# A nanobody against a carboxypeptidase regulatory-like domain

The target is a carboxypeptidase regulatory-like domain-containing protein from Filimonas, possibly just one domain of it.

Target sequence: MIMSITDSYRFVPYTIKGSVVAASDQRPLEKVYVSAVMGEEEALTDKNGNFELHTWQHLPITVQVVHADFVSEKVVLTDVSEKQVFRLRKK

Starting nanobody (VHH): QVQLQESGGGLVQPGGSLRLSCAASGDVSSVVVVGWYRQSPGKQRELVATILSDGSTNHVYSVKGRFTISRENAKNAWYLQMNSLKPEDTGVYYCHAFGYSGVRSWGQGTQVTVSS

The two are predicted to dock like this:
């Protein structure tokens, strides 16, 4: 056996699922940068505005949400069991 | 894809300064965030600073006030100005780009050594 399975299961990361929409009309926003740890725990929204982010951070988790055409937001999550919806305001 | 090449590392005395450059080629317009990371011997790679496409920056506490990440407009380059260097800043510095169209790239790194 090359590696013990018990060593591999010490912790499981949180999975944050959600979507990003425009605040003005709730339309989904593609290509939004979403990050718990920039450069390490990051994702981009798909064409339906959906994202999935995996994080080893402890709650509360600050998520940065950035799009070139929208005002950047920082969202503090105290619970990640529910699907998240982030709303961005146009610049 | 984006290709990244770091430069500007070297040997300096404590209190000295260096300016690191990260030159990018390829699909640079798809880059959303660039970060500088460093790795000291026997340690894991750690974030130093980031700059987003909207110009916002973040610096970790240990370098705040001493290091400044920047991007020059209309260039495919990012910089890390490192002032008041300490022996603890010794390591290999990497730039990393993440963005649209599957962009996720590391440079090869540049050595920074701070010693008397």
């Amino acid at each position: 056996m090359i590696m013990s399975i018990t060593d591999s299961y010490r912790f499981v990361p949180y999975t944050i699922k959600g979507s990003v929409v425009a605040a003005s009309d709730q339309r989904p926003l593609e290509k939004v940068y979403v990050s718990a740890v920039m450069g390490e725990e990051e994702a981009l929204t798909d064409k339906n505005g959906n994202f999935e982010l995996h994080t080893w951070q402890h709650l509360p988790i600050t998520v940065q949400v950035v799009h070139a055409d929208f005002v950047s937001e920082k969202v503090v999550l105290t619970d990640v069991s529910e699907k998240q919806v982030f709303r961005l305001r146009k610049k | 894809q984006v290709q990244l090449q770091e430069s500007g590392g070297g040997l300096v005395q404590p209190g000295g300064s260096l300016r690191l450059s990260c030159a990018a080629s390829g699909d640079v317009s798809s880059v959303v965030v660039v970060g500088w990371y460093r790795q000291s011997p026997g340690k894991q790679r750690e974030l130093v600073a980031t700059i987003l496409s909207d110009g916002s920056t973040n610096h970790v506490y240990s370098v705040k006030g001493r290091f400044t990440i920047s991007r020059e407009n209309a260039k495919n380059a990012w910089y890390l100005q490192m002032n008041s260097l300490k022996p603890e800043d010794t390591g290999v510095y990497y730039c990393h780009a993440f963005g649209y169209s599957g962009v996720r790239s590391w440079g090869q790194g540049t050595q920074v050594t701070v010693s008397s």

The target's site combines strand residues, including Lys31, Tyr33, Glu42, Leu44 and Val66, with loop residues such as Met38, Gly39 and Ser72. Numbering runs sequentially along each chain, without an antibody scheme.

All structures and outcomes here are computed, and none has been tested experimentally. Each step makes one change to the current lead, the best nanobody so far, and is compared with it.

## CDR3 and CDR1 on the target's strands

What does valine in place of Phe98, in CDR3, do?

Result: a large predicted loss. Phe98 rests against the target's Tyr33, Glu42, Ala43 and Leu44, while the valine variant has no reliable binding position. Valine is hydrophobic but probably too short to cover this patch.

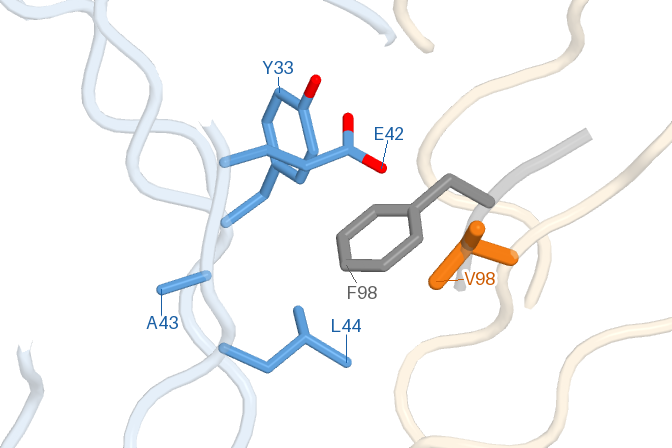
Valine (orange) in place of Phe98 (gray), with target Tyr33, Glu42, Ala43 and Leu44 (blue). The close-ups each come from a single predicted structure, whose polar contacts are dashed; some don't hold up in repeat predictions, and the text doesn't count them.

How does serine in place of Phe98 fare?

Result: predicted affinity is far lower, and the nanobody's placement becomes uncertain. A small polar group seems unable to replace the ring's packing against target Tyr33 and Leu44.

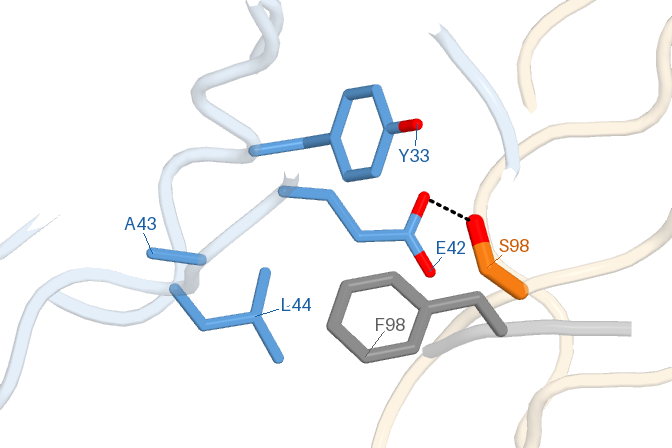
Serine in place of Phe98, with target Tyr33, Glu42, Ala43 and Leu44.

What about phenylalanine in place of Val32, in CDR1?

Result: the change is predicted to destabilize the complex. The valine sits against target Tyr33, and no dependable arrangement emerges with phenylalanine. There may be too little room for a ring.

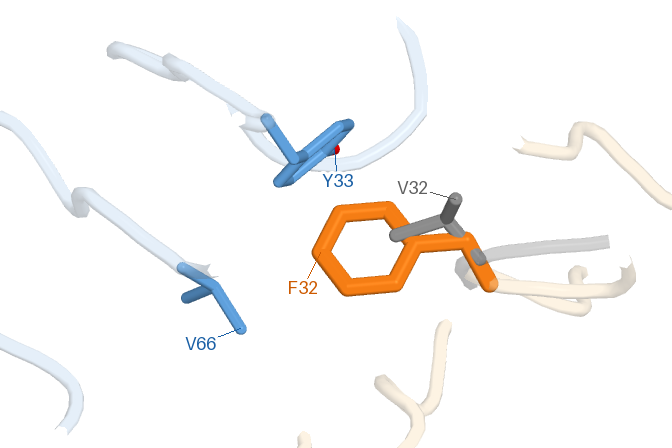
Phenylalanine in place of Val32, with target Tyr33 and Val66.

What happens with arginine in place of Tyr100, in CDR3?

Result: predicted affinity falls sharply. The tyrosine contacts target Lys31 and Leu44 and hydrogen-bonds to the Lys31 backbone. Arginine leaves the binding mode unresolved, perhaps because it removes the ring and brings positive charge near that lysine.

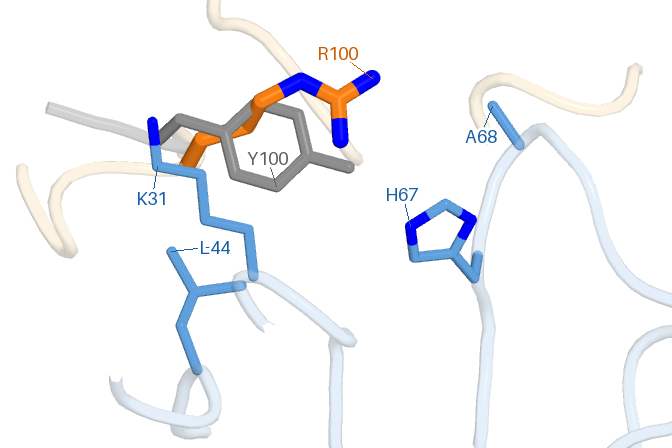
Arginine in place of Tyr100, with target Lys31, Leu44, His67 and Ala68.

How does tyrosine in place of Phe98 compare?

Result: a predicted loss, with no trustworthy placement. The ring survives, so the added hydroxyl is the likely problem, crowding the patch around target Tyr33 and Leu44 or lacking a partner there.

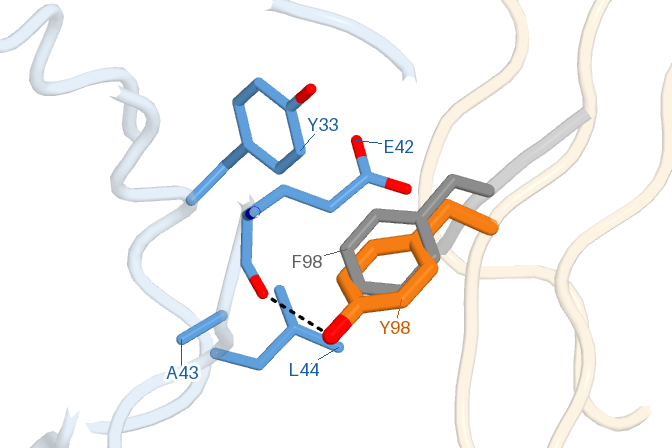
Tyrosine in place of Phe98, with target Tyr33, Glu42, Ala43 and Leu44.

What does lysine in place of Arg104, in CDR3, do?

Result: predicted affinity is about the same, and arginine stays. Its salt bridge with target Glu42 gives way to no persistent contact. Either the bridge contributes little, or a nearby positive charge may be enough.

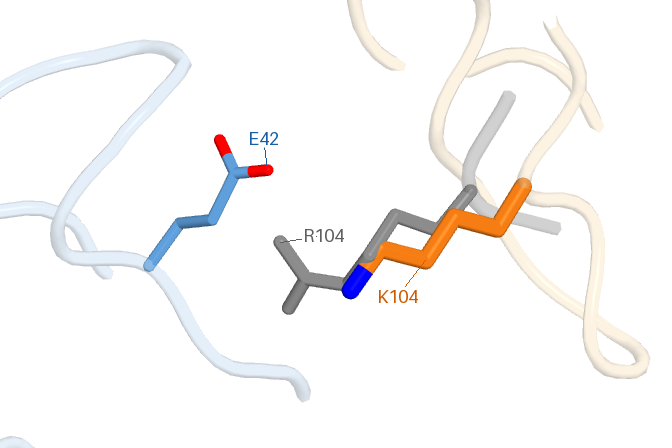
Lysine in place of Arg104, with target Glu42.

And isoleucine in place of Phe98?

Result: predicted affinity is lower, and the new contacts cannot be assigned. The loss is milder than with valine or serine, suggesting that hydrophobic bulk partly substitutes for the ring against target Tyr33 and Leu44.

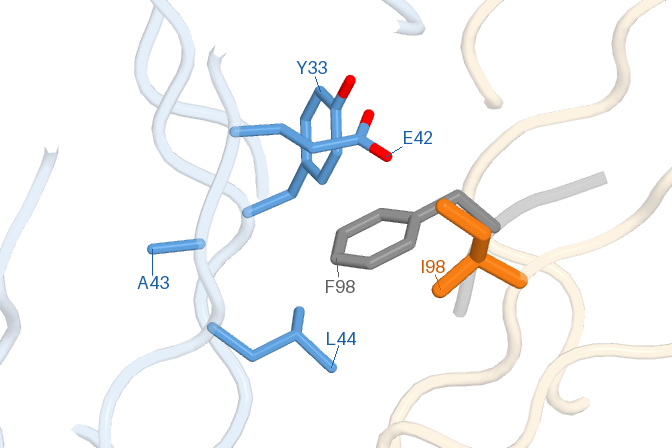
Isoleucine in place of Phe98, with target Tyr33, Glu42, Ala43 and Leu44.

## CDR2 and CDR1 around target Met38, Tyr33 and Val66

What follows from asparagine in place of Thr50, in CDR2?

Result: a predicted loss. Threonine lies against target Met38, whereas the asparagine variant finds no clear position. A polar amide probably suits methionine less well than threonine's methyl group does.

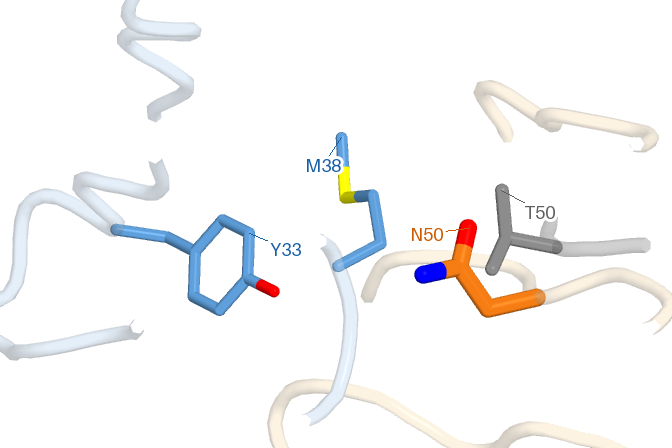
Asparagine in place of Thr50, with target Tyr33 and Met38.

How does lysine in place of Leu52, also in CDR2, fare?

Result: it is predicted to destabilize the complex greatly. Leucine nestles against target Met38 and Val66, and with lysine the fit becomes uncertain. Burying a charge among these nonpolar side chains is likely costly.

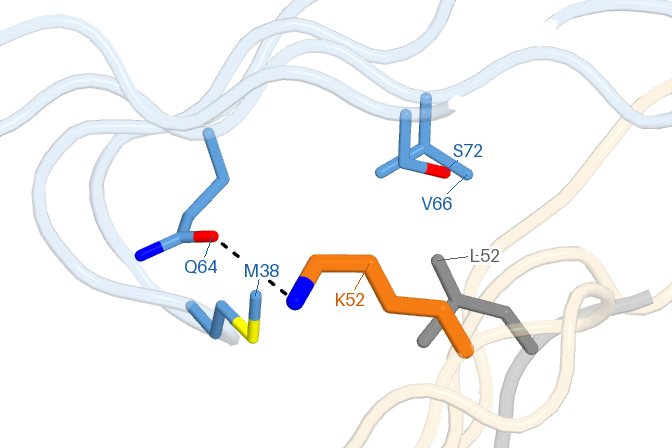
Lysine in place of Leu52, with target Met38, Gln64, Val66 and Ser72.

What about tryptophan in place of Val32, back in CDR1?

Result: a large predicted loss. No reliable interface replaces the one in which valine meets target Tyr33. Tryptophan costs more than phenylalanine, which fits a size limit here.

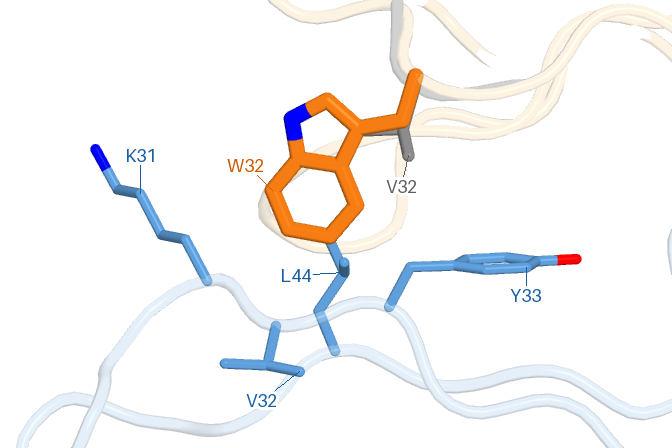
Tryptophan in place of the nanobody's Val32, overlaid on the earlier pose, with target Lys31, Val32, Tyr33 and Leu44.

What does glycine in place of Leu52 do?

Result: predicted affinity is lower, and the binding mode is unclear. Glycine has no side chain to offer target Met38 and Val66, although a gap appears less harmful than lysine's charge.

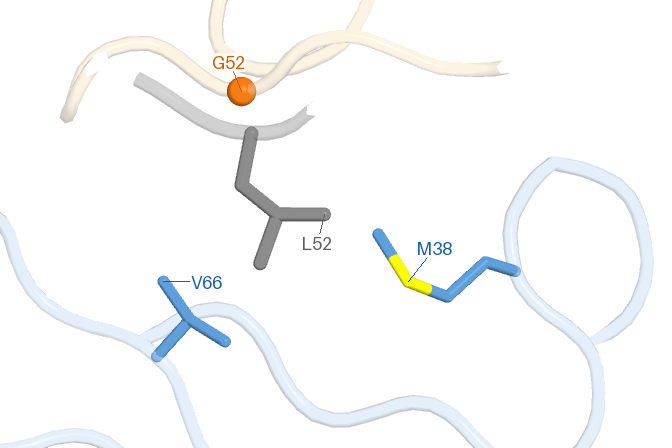
Glycine in place of Leu52, with target Met38 and Val66.

What happens with serine in place of Asn58, in CDR2?

Result: a predicted loss, so the starting design remains the current lead. Asn58 has no consistent target contact, yet the variant cannot be placed reliably. The contacts do not explain this.

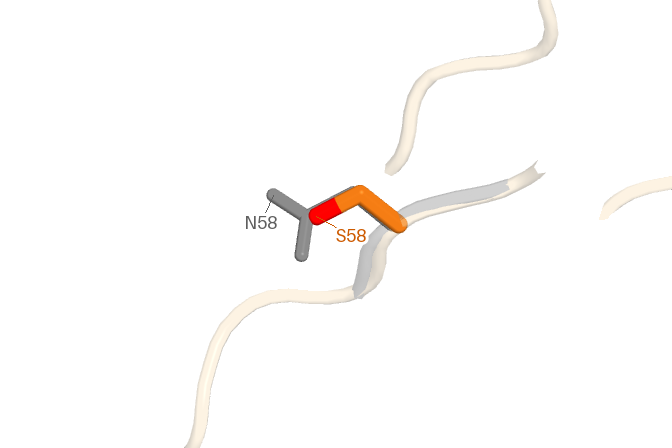
Serine in place of Asn58, overlaid on the earlier pose, with no target residue close enough to draw.

How does phenylalanine in place of Ser53, in CDR2, compare?

Result: a large predicted gain, and this becomes the current lead. Serine makes no lasting contact, while the ring reaches target Val66 and Ala68, plausibly burying more nonpolar surface.

Elsewhere, the nanobody's framework Leu47 now meets target Glu40. Its Tyr37 and Phe98 stop packing against target Gly39 and Ala43, respectively, and its Asp54 loses a hydrogen bond to target Ser72.

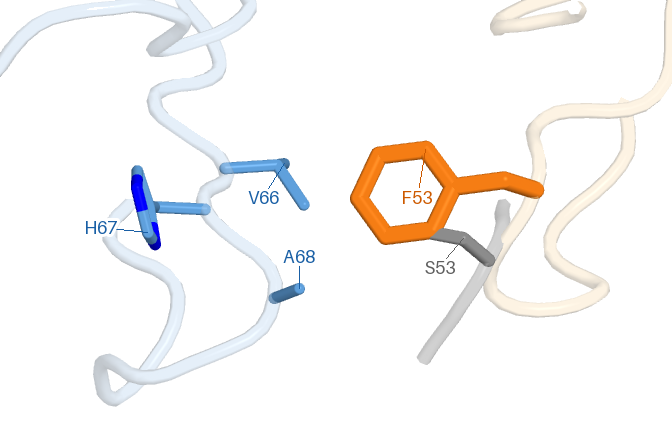
Phenylalanine in place of Ser53, with target Val66, His67 and Ala68.

## CDR3 around target Leu44

What does alanine in place of Phe98 do in this background?

Result: predicted affinity is far lower, with no dependable placement. A methyl group presumably cannot span target Tyr33, Glu42 and Leu44 as the ring does, and the nanobody's Phe53 does not compensate.

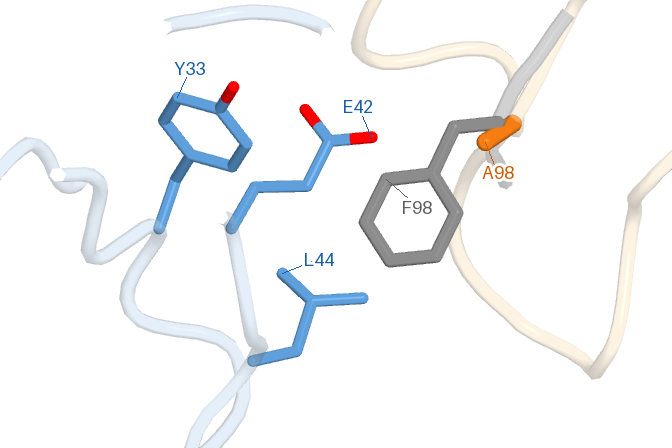
Alanine in place of Phe98, overlaid on the earlier pose, with target Tyr33, Glu42 and Leu44.

What about phenylalanine in place of Tyr100?

Result: the change is predicted to stabilize the complex and is kept. By now the tyrosine only grazes target Lys31 and Leu44. Phenylalanine settles against target His67 and Ala68, and the nanobody's Asp54 again hydrogen-bonds to target Ser72, also packing against it. Dropping the hydroxyl may let the ring sit more snugly.

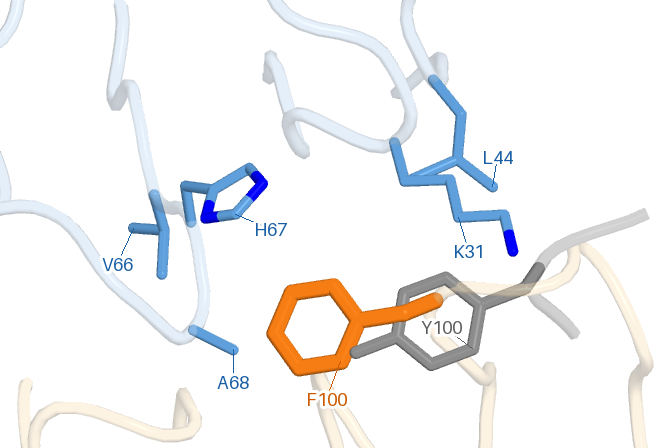
Phenylalanine in place of Tyr100, with target Lys31, Leu44, Val66, His67 and Ala68.

How does leucine in place of Gly99, next door, fare?

Result: predicted affinity is higher, and leucine joins the current lead. Both residues merely brush target Leu44. Target His67 exchanges the nanobody's Phe100 for Phe53 as a packing partner, and the nanobody's Asp54 loses its contacts with target Ser72. Direct contact does not explain the gain, though replacing flexible glycine might steady CDR3.

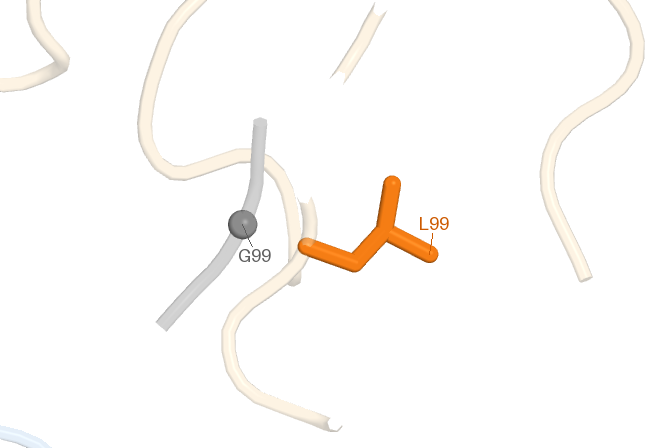
Leucine in place of Gly99, with no target residue close enough to draw.

## CDR2 beside target Met38

What follows from threonine in place of Ser56?

Result: predicted affinity is essentially unchanged, so serine stays. Serine skims target Met38, and threonine skims both Met38 and Gln64, probably too lightly for the extra methyl group to matter.

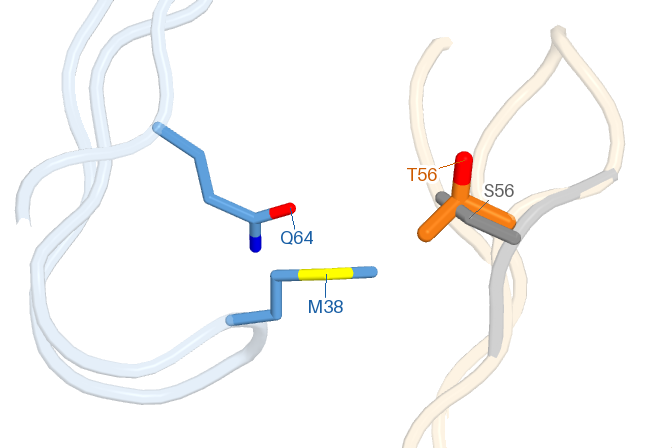
Threonine in place of Ser56, with target Met38 and Gln64.

What does isoleucine in place of Thr57 do?

Result: the prediction is neutral, and the change is not kept. Either side chain makes only glancing contact with target Met38, so the added hydrophobic surface likely stays exposed.

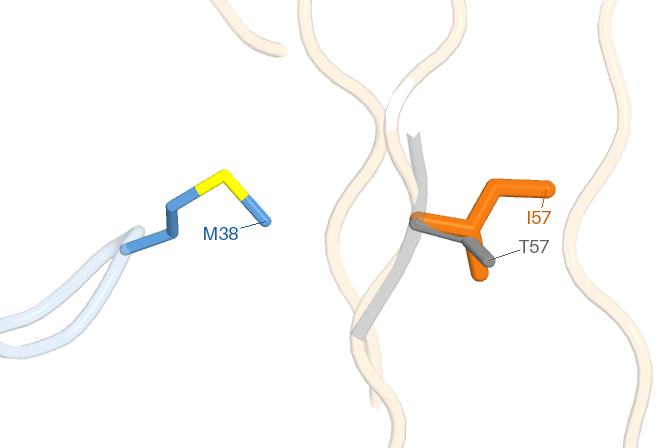
Isoleucine in place of Thr57, with target Met38.

## The whole interface

The best design carries phenylalanine in place of Ser53, leucine in place of Gly99 and phenylalanine in place of Tyr100. Its predicted affinity is far higher than the starting design's, and its interface is modelled with confidence.

Final sequence: QVQLQESGGGLVQPGGSLRLSCAASGDVSSVVVVGWYRQSPGKQRELVATILFDGSTNHVYSVKGRFTISRENAKNAWYLQMNSLKPEDTGVYYCHAFLFSGVRSWGQGTQVTVSS

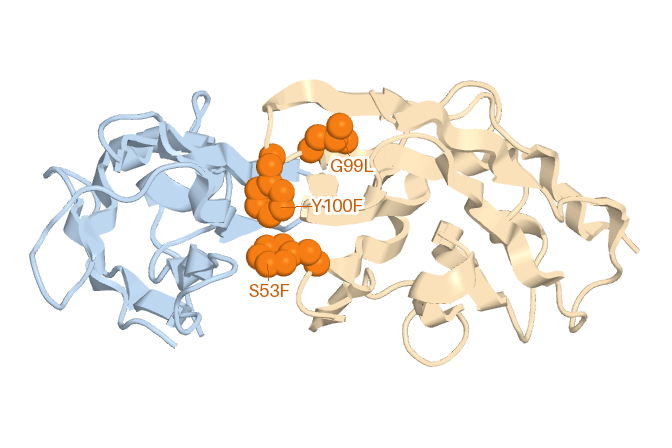
The final complex, with the target pale blue, the nanobody pale orange and the changed side chains as orange spheres.

## What this target wants from a binder

The predictions favor well-fitted nonpolar packing. Nanobody position 98 needs phenylalanine against target Tyr33, Glu42 and Leu44, since every replacement tried is a predicted loss. Phenylalanine at 53, covering target Val66, His67 and Ala68, brings the largest predicted gain. Leucine at 52 and threonine at 50 suit target Met38, while compact valines at 32 and 33 meet target Tyr33, though position 33 is never varied.

In CDR3, the predictions also prefer phenylalanine at 100 and leucine at 99, the latter perhaps for loop shape. Position 104 accepts arginine or lysine, and the changes tried at 56 and 57 make little difference.

The predictions argue against large rings at 32, positive charge at 52 or 100, smaller side chains at 52 or 98, a hydroxyl at 98 and asparagine at 50. They also favor keeping the nanobody's Asn58 over serine, a reminder that a residue can matter without a steady target contact.